# Editing a nanobody against a contact-dependent growth inhibition immunity protein

The target was a contact-dependent growth inhibition system immunity protein.

Target sequence: MPFDPRLTLEQLEGEKWSPPAPHSTTLERSVADLRGRPVDSLSAWELARLIGQKIGLKFLVPYALERLLAEREQGLMFLDDDLLTALLRCGEFFRENEASLAAKLLAFAESLDDEGPYLPPLIEKFRCETSR

Starting nanobody, numbered sequentially along the chain: QVQLQESGGGLVQAGGSLRLSCAASGRTISDYHVGWFRQAPGKEREFVAAISARGIIRNYADSVKGRFTISRDNAKNTVYLQMNSLKPEDTAVYYCAARSRFDPDINDVYWGQGTQVTVSS

Modelled complex:
Amino acid sequence: MPFDPRLTLEQLEGEKWSPPAPHSTTLERSVADLRGRPVDSLSAWELARLIGQKIGLKFLVPYALERLLAEREQGLMFLDDDLLTALLRCGEFFRENEASLAAKLLAFAESLDDEGPYLPPLIEKFRCETSR
Amino acid sequence: QVQLQESGGGLVQAGGSLRLSCAASGRTISDYHVGWFRQAPGKEREFVAAISARGIIRNYADSVKGRFTISRDNAKNTVYLQMNSLKPEDTAVYYCAARSRFDPDINDVYWGQGTQVTVSS
Repeated sequence: MPFDPRLTLEQLEGEKWSPPAPHSTTLERSVADLRGRPVDSLSAWELARLIGQKIGLKFLVPYALERLLAEREQGLMFLDDDLLTALLRCGEFFRENEASLAAKLLAFAESLDDEGPYLPPLIEKFRCETSR
Repeated sequence: QVQLQESGGGLVQAGGSLRLSCAASGRTISDYHVGWFRQAPGKEREFVAAISARGIIRNYADSVKGRFTISRDNAKNTVYLQMNSLKPEDTAVYYCAARSRFDPDINDVYWGQGTQVTVSS
């Protein structure tokens, strides 16, 4: 459902993570920091990092898909491969929680020119995962 | 801040080919999504082709599909537009544009100065 994107994931989930331990990885520290920032302040790259780590998917998946589609609607043709590929790797989440959005993402991805070797196998995996 | 310089434009007969180059300086082009746009006199700027920062996604305007190919060479810090089977309707000033994959503002786009392409019959 819609949420106020000026909120942080910490606020939306009602859960404040403990500070990362000393010597935690750069990824662990980055993800912890990103949970404390307003969702609407996150770049596509930062959203993709959270989604890739399966963090906040209930809120971030619909938000990121809407953002990806809005870029196309506004006449901006810079399709963000960080966001697209992160979403395509969430097939299990889409199947279990967001079946209608899965169809929307699949249709969008299949509409792209895919002249490279990377996108077709990712789309096929997503299609298989969301059809089970 | 990334700076973009287009080259490779010129006069060509219909059916001919040109390759445009978009050379980046100040920043590495691998951090950017890059697109080509064109503007004919009296018309609004229109999308031609784009390639994502990692090169996974390419997108083309319907009017150029099958004739134009976008590519990137990160070692040369350059993005290319190969234009084949050119038509008089392709006559325009061609601009490259870049948007950082790290910038949360999707409207933060950096533009080159443009290169003229003229296709004669």

All structures and outcomes here were computed, and none was measured.

## Round 1: R54S and P104H

The edits R54S and P104H appeared inconsequential for predicted binding. In the binder's CDR2, R54 had formed a salt bridge with target D82 and a hydrogen bond to T85. Serine gave up both but still hydrogen-bonded to target D81. In CDR3, H104 kept proline's contacts with target S43 and R67 while losing S41 and L42. The lost contacts seemed to matter little overall, and the starting design stayed.

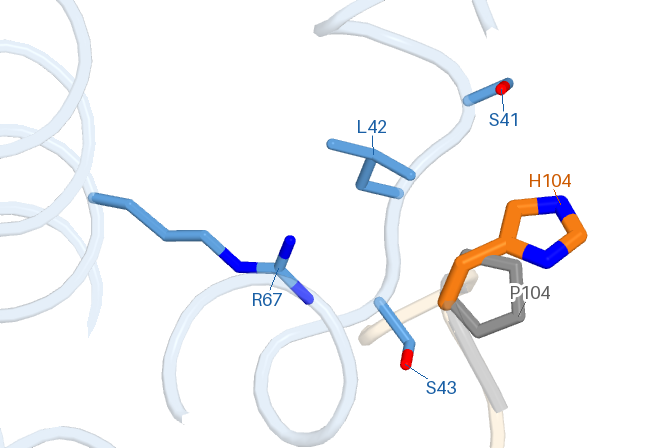
P104H near target S41, L42, S43 and R67, with the old side chain gray, the new one orange and target residues blue. These views use one predicted model apiece and draw its polar contacts as dashes; the discussion ignores those that don't recur across predictions.

## Round 2: I57L and R99P

I57L with R99P was expected to weaken the complex severely and was dropped. In CDR2, I57 had rested against target L79, D81 and L84. In CDR3, R99 had paired with target E71 and lain against F78. The variant could not be placed reliably, so its contacts were unknown. Proline removes arginine's charge and restricts the backbone, making it a plausible cause, though leucine may have contributed.

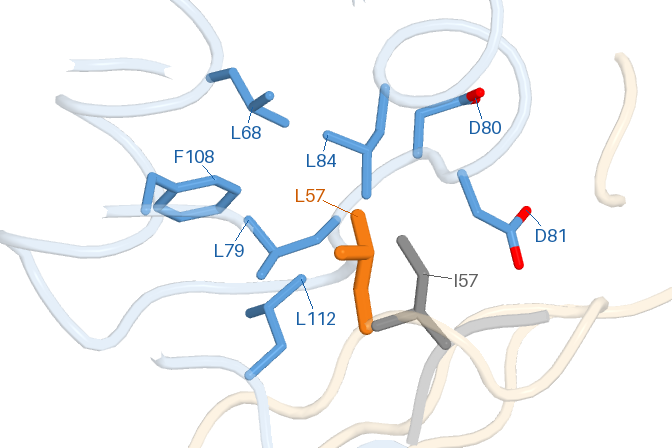
I57L with nearby target residues, including L79, D81 and L84.

## Round 3: G55R and A97E

The variant carrying G55R and A97E behaved as a poorer binder in the prediction and was set aside. In CDR2, G55 had only grazed target D81, whereas arginine formed salt bridges with D81 and D82 and reached Y118. At the base of CDR3, position 97 hardly met the target before or after. The binder shifted, and its S52 and R54 each lost a hydrogen bond to target D81. The new salt bridges apparently could not offset the rearrangement or the added glutamate.

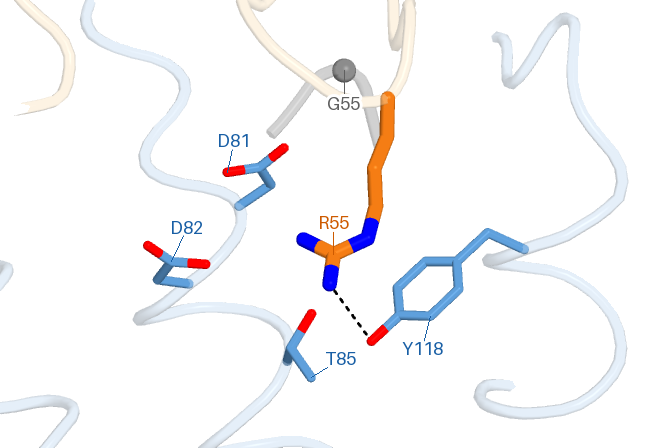
G55R beside target D81, D82, T85 and Y118.

## Round 4: D103S and P104H

With D103S and P104H, predicted binding improved, and this became the best design so far. In CDR3, position 103 barely reached the target as either residue. H104 exchanged proline's contacts with target S41, L42 and R67 for packing and a hydrogen bond at E46, while staying against S43. The same histidine had not engaged target E46 in round 1, so removing the neighbouring aspartate may have helped it approach that acidic side chain.

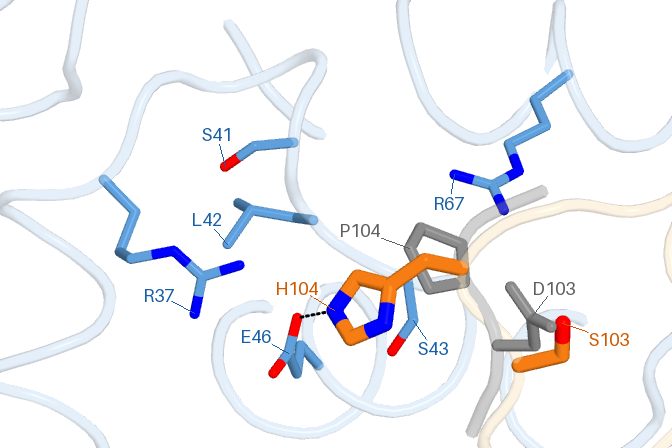
D103S and P104H near target S41, S43, E46 and R67.

## Round 5: S52A and G55Y

S52A and G55Y, both in CDR2, appeared beneficial to modelled binding and were carried forward. Alanine gave up serine's hydrogen bond to target D81 but packed against both L79 and D81. Where glycine had offered almost nothing, Y55 lay against target D81, T85 and Y118, and its backbone hydrogen-bonded to D81. Binder I57 and N59 also gained contacts with target L119 and L112, respectively. Broader packing probably explained the gain, though neither edit was tested alone.

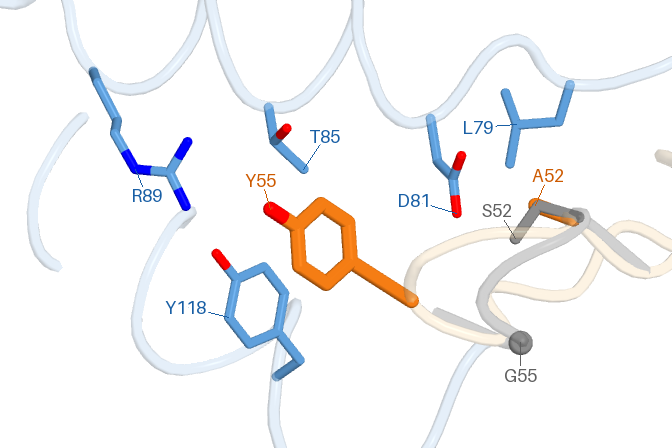
S52A and G55Y near target L79, D81, T85 and Y118, with the old binder laid onto the new pose.

## Round 6: Y55R and I57L

Y55R with I57L was expected to weaken the complex, so neither was kept. R55 preserved tyrosine's contacts and added salt bridges to target D81 and D82, but sat near the like-charged R89. L57 traded target L79 for D81 and Y118. Repulsion or the altered branching at position 57 could have been responsible. As in round 3, extra salt bridges from binder position 55 did not ensure a better design.

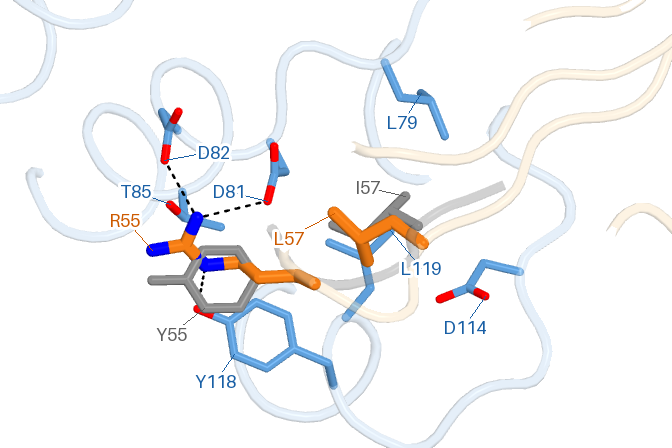
Y55R and I57L among target L79, D81, D82 and Y118.

## Round 7: H33M and R101N

The H33M and R101N variant was modelled as a compromised binder and was discarded. In CDR1, methionine still touched target F78 and D80 but lost histidine's hydrogen bond to the L79 backbone. In CDR3, the short, neutral N101 could not reproduce arginine's salt bridge with target D82. Losing the hydrogen bond, the positive charge or both may have been costly beside this acidic stretch.

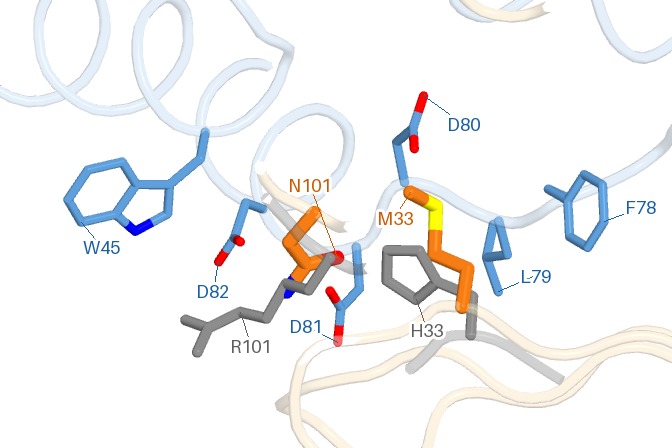
H33M and R101N near target W45, F78, L79, D80 and D82.

## Round 8: A52K and I57P

With A52K and I57P, predicted binding deteriorated sharply from the best design so far, which was retained. Binder A52 had fitted against target L79 and D81, and binder I57 against L79, D114 and L119. No dependable arrangement emerged for the variant. Lysine may have been too large for alanine's place, or proline may have distorted CDR2.

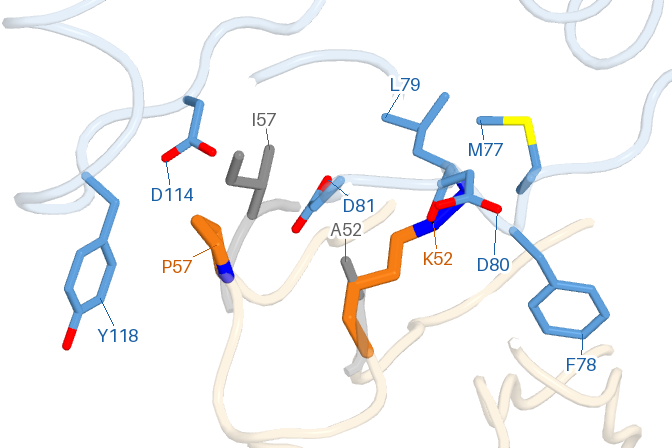
A52K and I57P near target L79, D81, D114 and Y118.

## Round 9: R58F and R101Q

R58F and R101Q appeared highly detrimental to computed binding and were rejected. In CDR2, the backbone of R58 had hydrogen-bonded to target D114, which F58 merely brushed. Q101 lost the salt bridge to target D82, and binder H33 no longer packed against D80. Removing two positive charges probably made the binder a poorer match for this aspartate-rich surface.

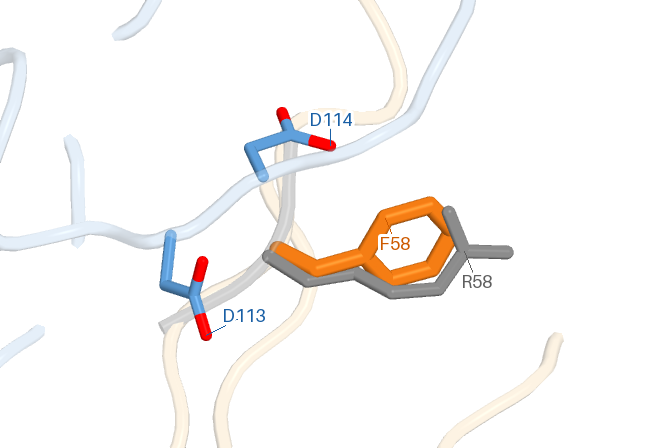
R58F beside target D113 and D114.

## Round 10: R58Q and F102H

R58Q with F102H was expected to loosen the complex and was not adopted. Q58 also lost the backbone hydrogen bond to target D114. In CDR3, H102 still leaned on target W45, although histidine is smaller and more polar than phenylalanine and may suit that ring less well. Either edit could have accounted for the decline.

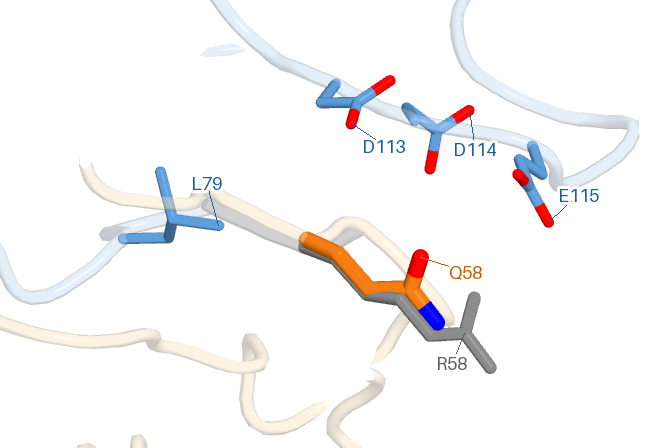
R58Q near target L79, D113, D114 and E115.

## Round 11: A53P and R99H

The A53P and R99H variant behaved as a much poorer binder in the prediction and was dropped. In CDR2, position 53 only skimmed target D81 before and after. H99 touched target M77 in place of arginine's E71 salt bridge and F78 packing, and binder F37 lost F78 too. New salt bridges from binder R58 to target D113 and E115 did not compensate. Together with round 2, this suggested that position 99 needed arginine's reach and charge.

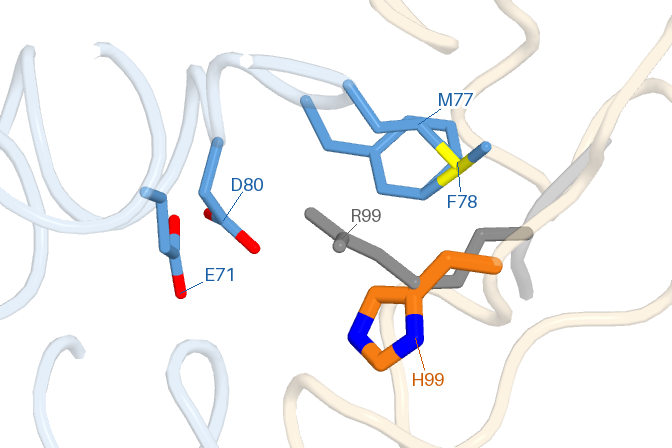
R99H among target E71, M77, F78 and D80.

## Round 12: G35Y and I57L

With G35Y and I57L, predicted binding fell far below that of the best design so far, and both were discarded. L57 kept isoleucine's partners and added target L112. In CDR1, G35 had sat at the edge of target F78. Tyrosine made almost no contact itself, while binder H33 and F37 both lost their packing on that ring. The bulky replacement may have crowded the space that target F78 occupied.

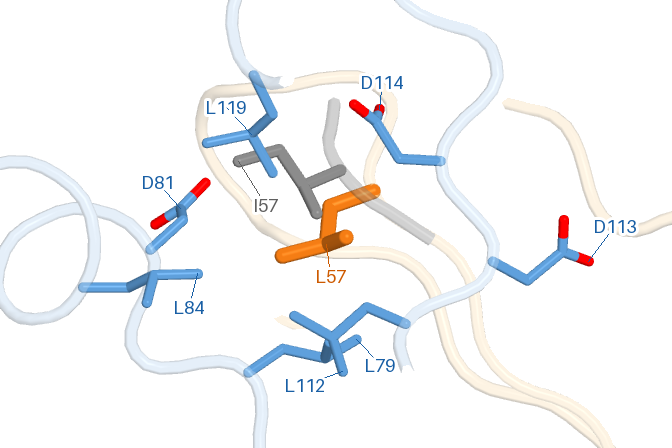
I57L near target L79, L112, D114 and L119.

## Round 13: A98Q and R101K

A98Q and R101K, both in CDR3, appeared neutral for predicted binding and were not carried forward. Position 98 remained at the fringe of target F78. K101 lay against target W45 instead of pairing with D82, while binder K65 gained a salt bridge to target D113. Alongside rounds 7 and 9, this hinted that positive charge at position 101 mattered more than one particular salt bridge.

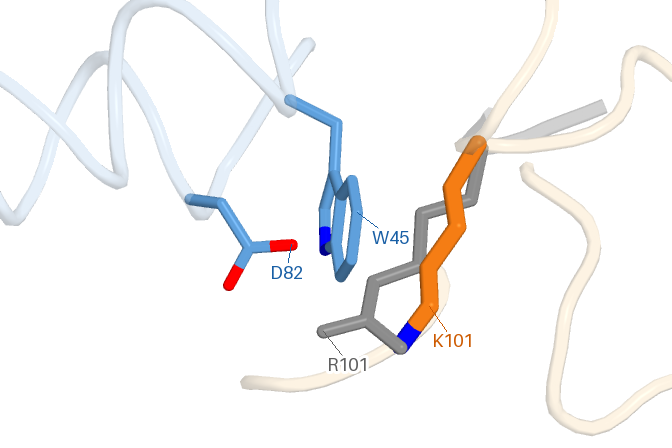
R101K beside target W45 and D82.

## Round 14: G35N and R54S

G35N with R54S was expected to strengthen the complex, giving a new best design so far. Unlike glycine, N35 hydrogen-bonded to the backbone of target L76 and M77 and packed against F78. S54 kept the backbone hydrogen bond to target D81 and added a hydrogen bond to D82, while binder R58 gained a salt bridge with target D114.

R54S had been part of a neutral pair in round 1, which pointed toward asparagine, but the surrounding sequence differed. A compact amide could plausibly satisfy backbone groups where tyrosine had seemed too large.

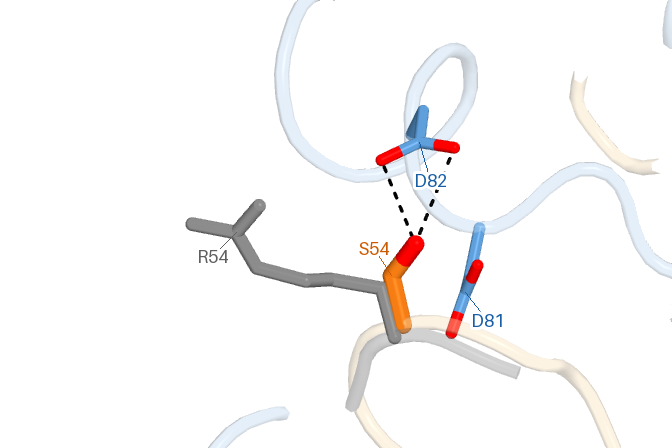
R54S beside target D81 and D82.

## Round 15: R99N and R101Y

The R99N and R101Y variant was modelled as a severely compromised binder and was rejected. Binder R99 had bridged target E71 and D80 while lying on F78, and binder R101 had paired with D82. The new complex was too uncertain for its contacts to be read. Neutralizing both positions probably removed much of CDR3's attraction to these acidic residues.

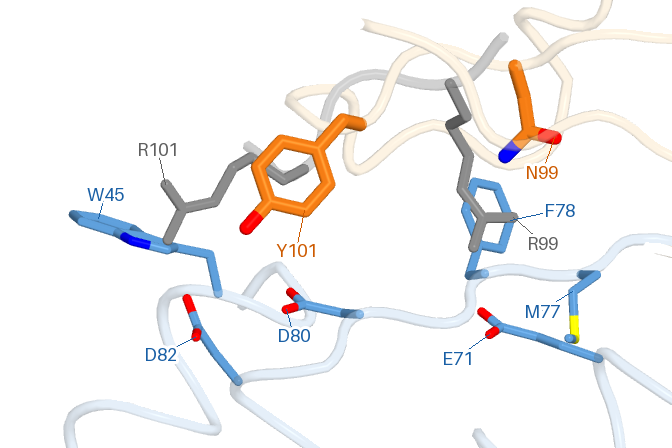
R99N and R101Y near target E71, F78, D80 and D82.

## Round 16: Y55P and A97L

With Y55P and A97L, computed binding deteriorated greatly, and the best design so far stood. Proline kept none of tyrosine's contacts with target D81, T85 and Y118, consistent with its lack of both an aromatic ring and a backbone NH. L97 scarcely reached target L76 and F78. Binder N35 also lost its hydrogen bond to target L76, so the disruption extended beyond CDR2.

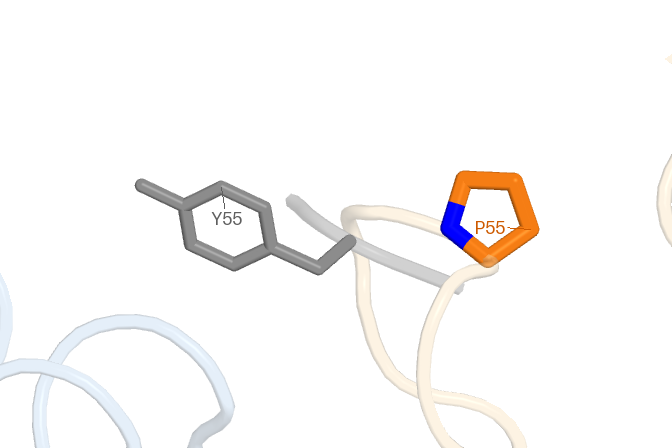
Y55P with the old binder laid onto the new pose and no target residue close enough to draw.

## Round 17: Y55I and V109F

Y55I and V109F appeared strongly detrimental to predicted binding and were dropped. I55 made no lasting contact with the target, suggesting that hydrophobicity alone could not replace tyrosine. In CDR3, V109 had touched target L76 and F78, whereas phenylalanine met L79. Binder N35 lost its packing on target F78, and binder A52 on L79, so the larger ring may also have disturbed the fit.

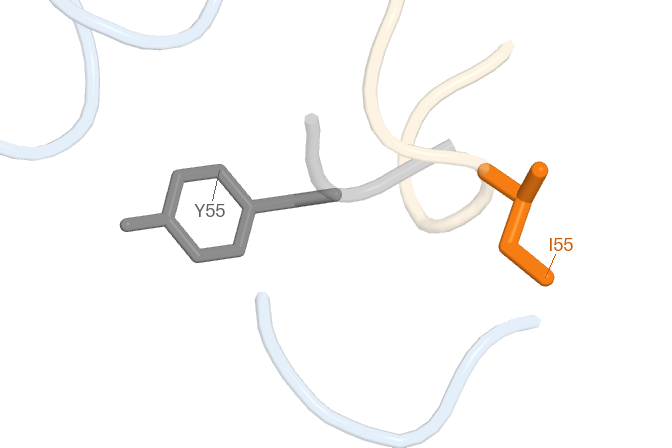
Y55I with the old binder laid onto the new pose and no target residue near enough to show.

## What the predictions favored

The best design overall came from round 14 and was predicted to bind far better than the start. It carried G35N, S52A, R54S, G55Y, D103S and P104H.

Final sequence: QVQLQESGGGLVQAGGSLRLSCAASGRTISDYHVNWFRQAPGKEREFVAAIAASYIIRNYADSVKGRFTISRDNAKNTVYLQMNSLKPEDTAVYYCAARSRFSHDINDVYWGQGTQVTVSS

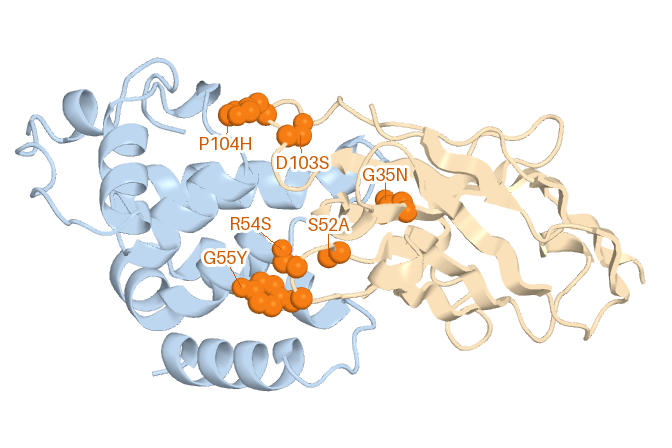
The final complex, with the target pale blue, the binder pale orange and side chains that differ from the start as orange spheres.

The modelled interface centered on the target's L76 to D82 stretch. Because edits came in pairs, preferences at single positions remained inferences. Around the hydrophobic part of that stretch, the predictions favored compact binder residues, A52 and V109, with H33 and N35 hydrogen-bonding to the target backbone. Near target D81 and D82, they favored a small polar S54 and an aromatic Y55 able to reach target T85 and Y118, with isoleucine retained at binder position 57.

The target's acidic residues were best matched by arginine at binder positions 58 and 99 and a positive side chain at 101. Binder F102 supplied a ring against target W45, and H104, next to a neutral S103, met target S43 and E46.

The predictions argued against removing those three positive charges, adding bulk at binder positions 35, 52 or 109, introducing proline into the contacting loops, or trading Y55 for arginine merely to gain salt bridges.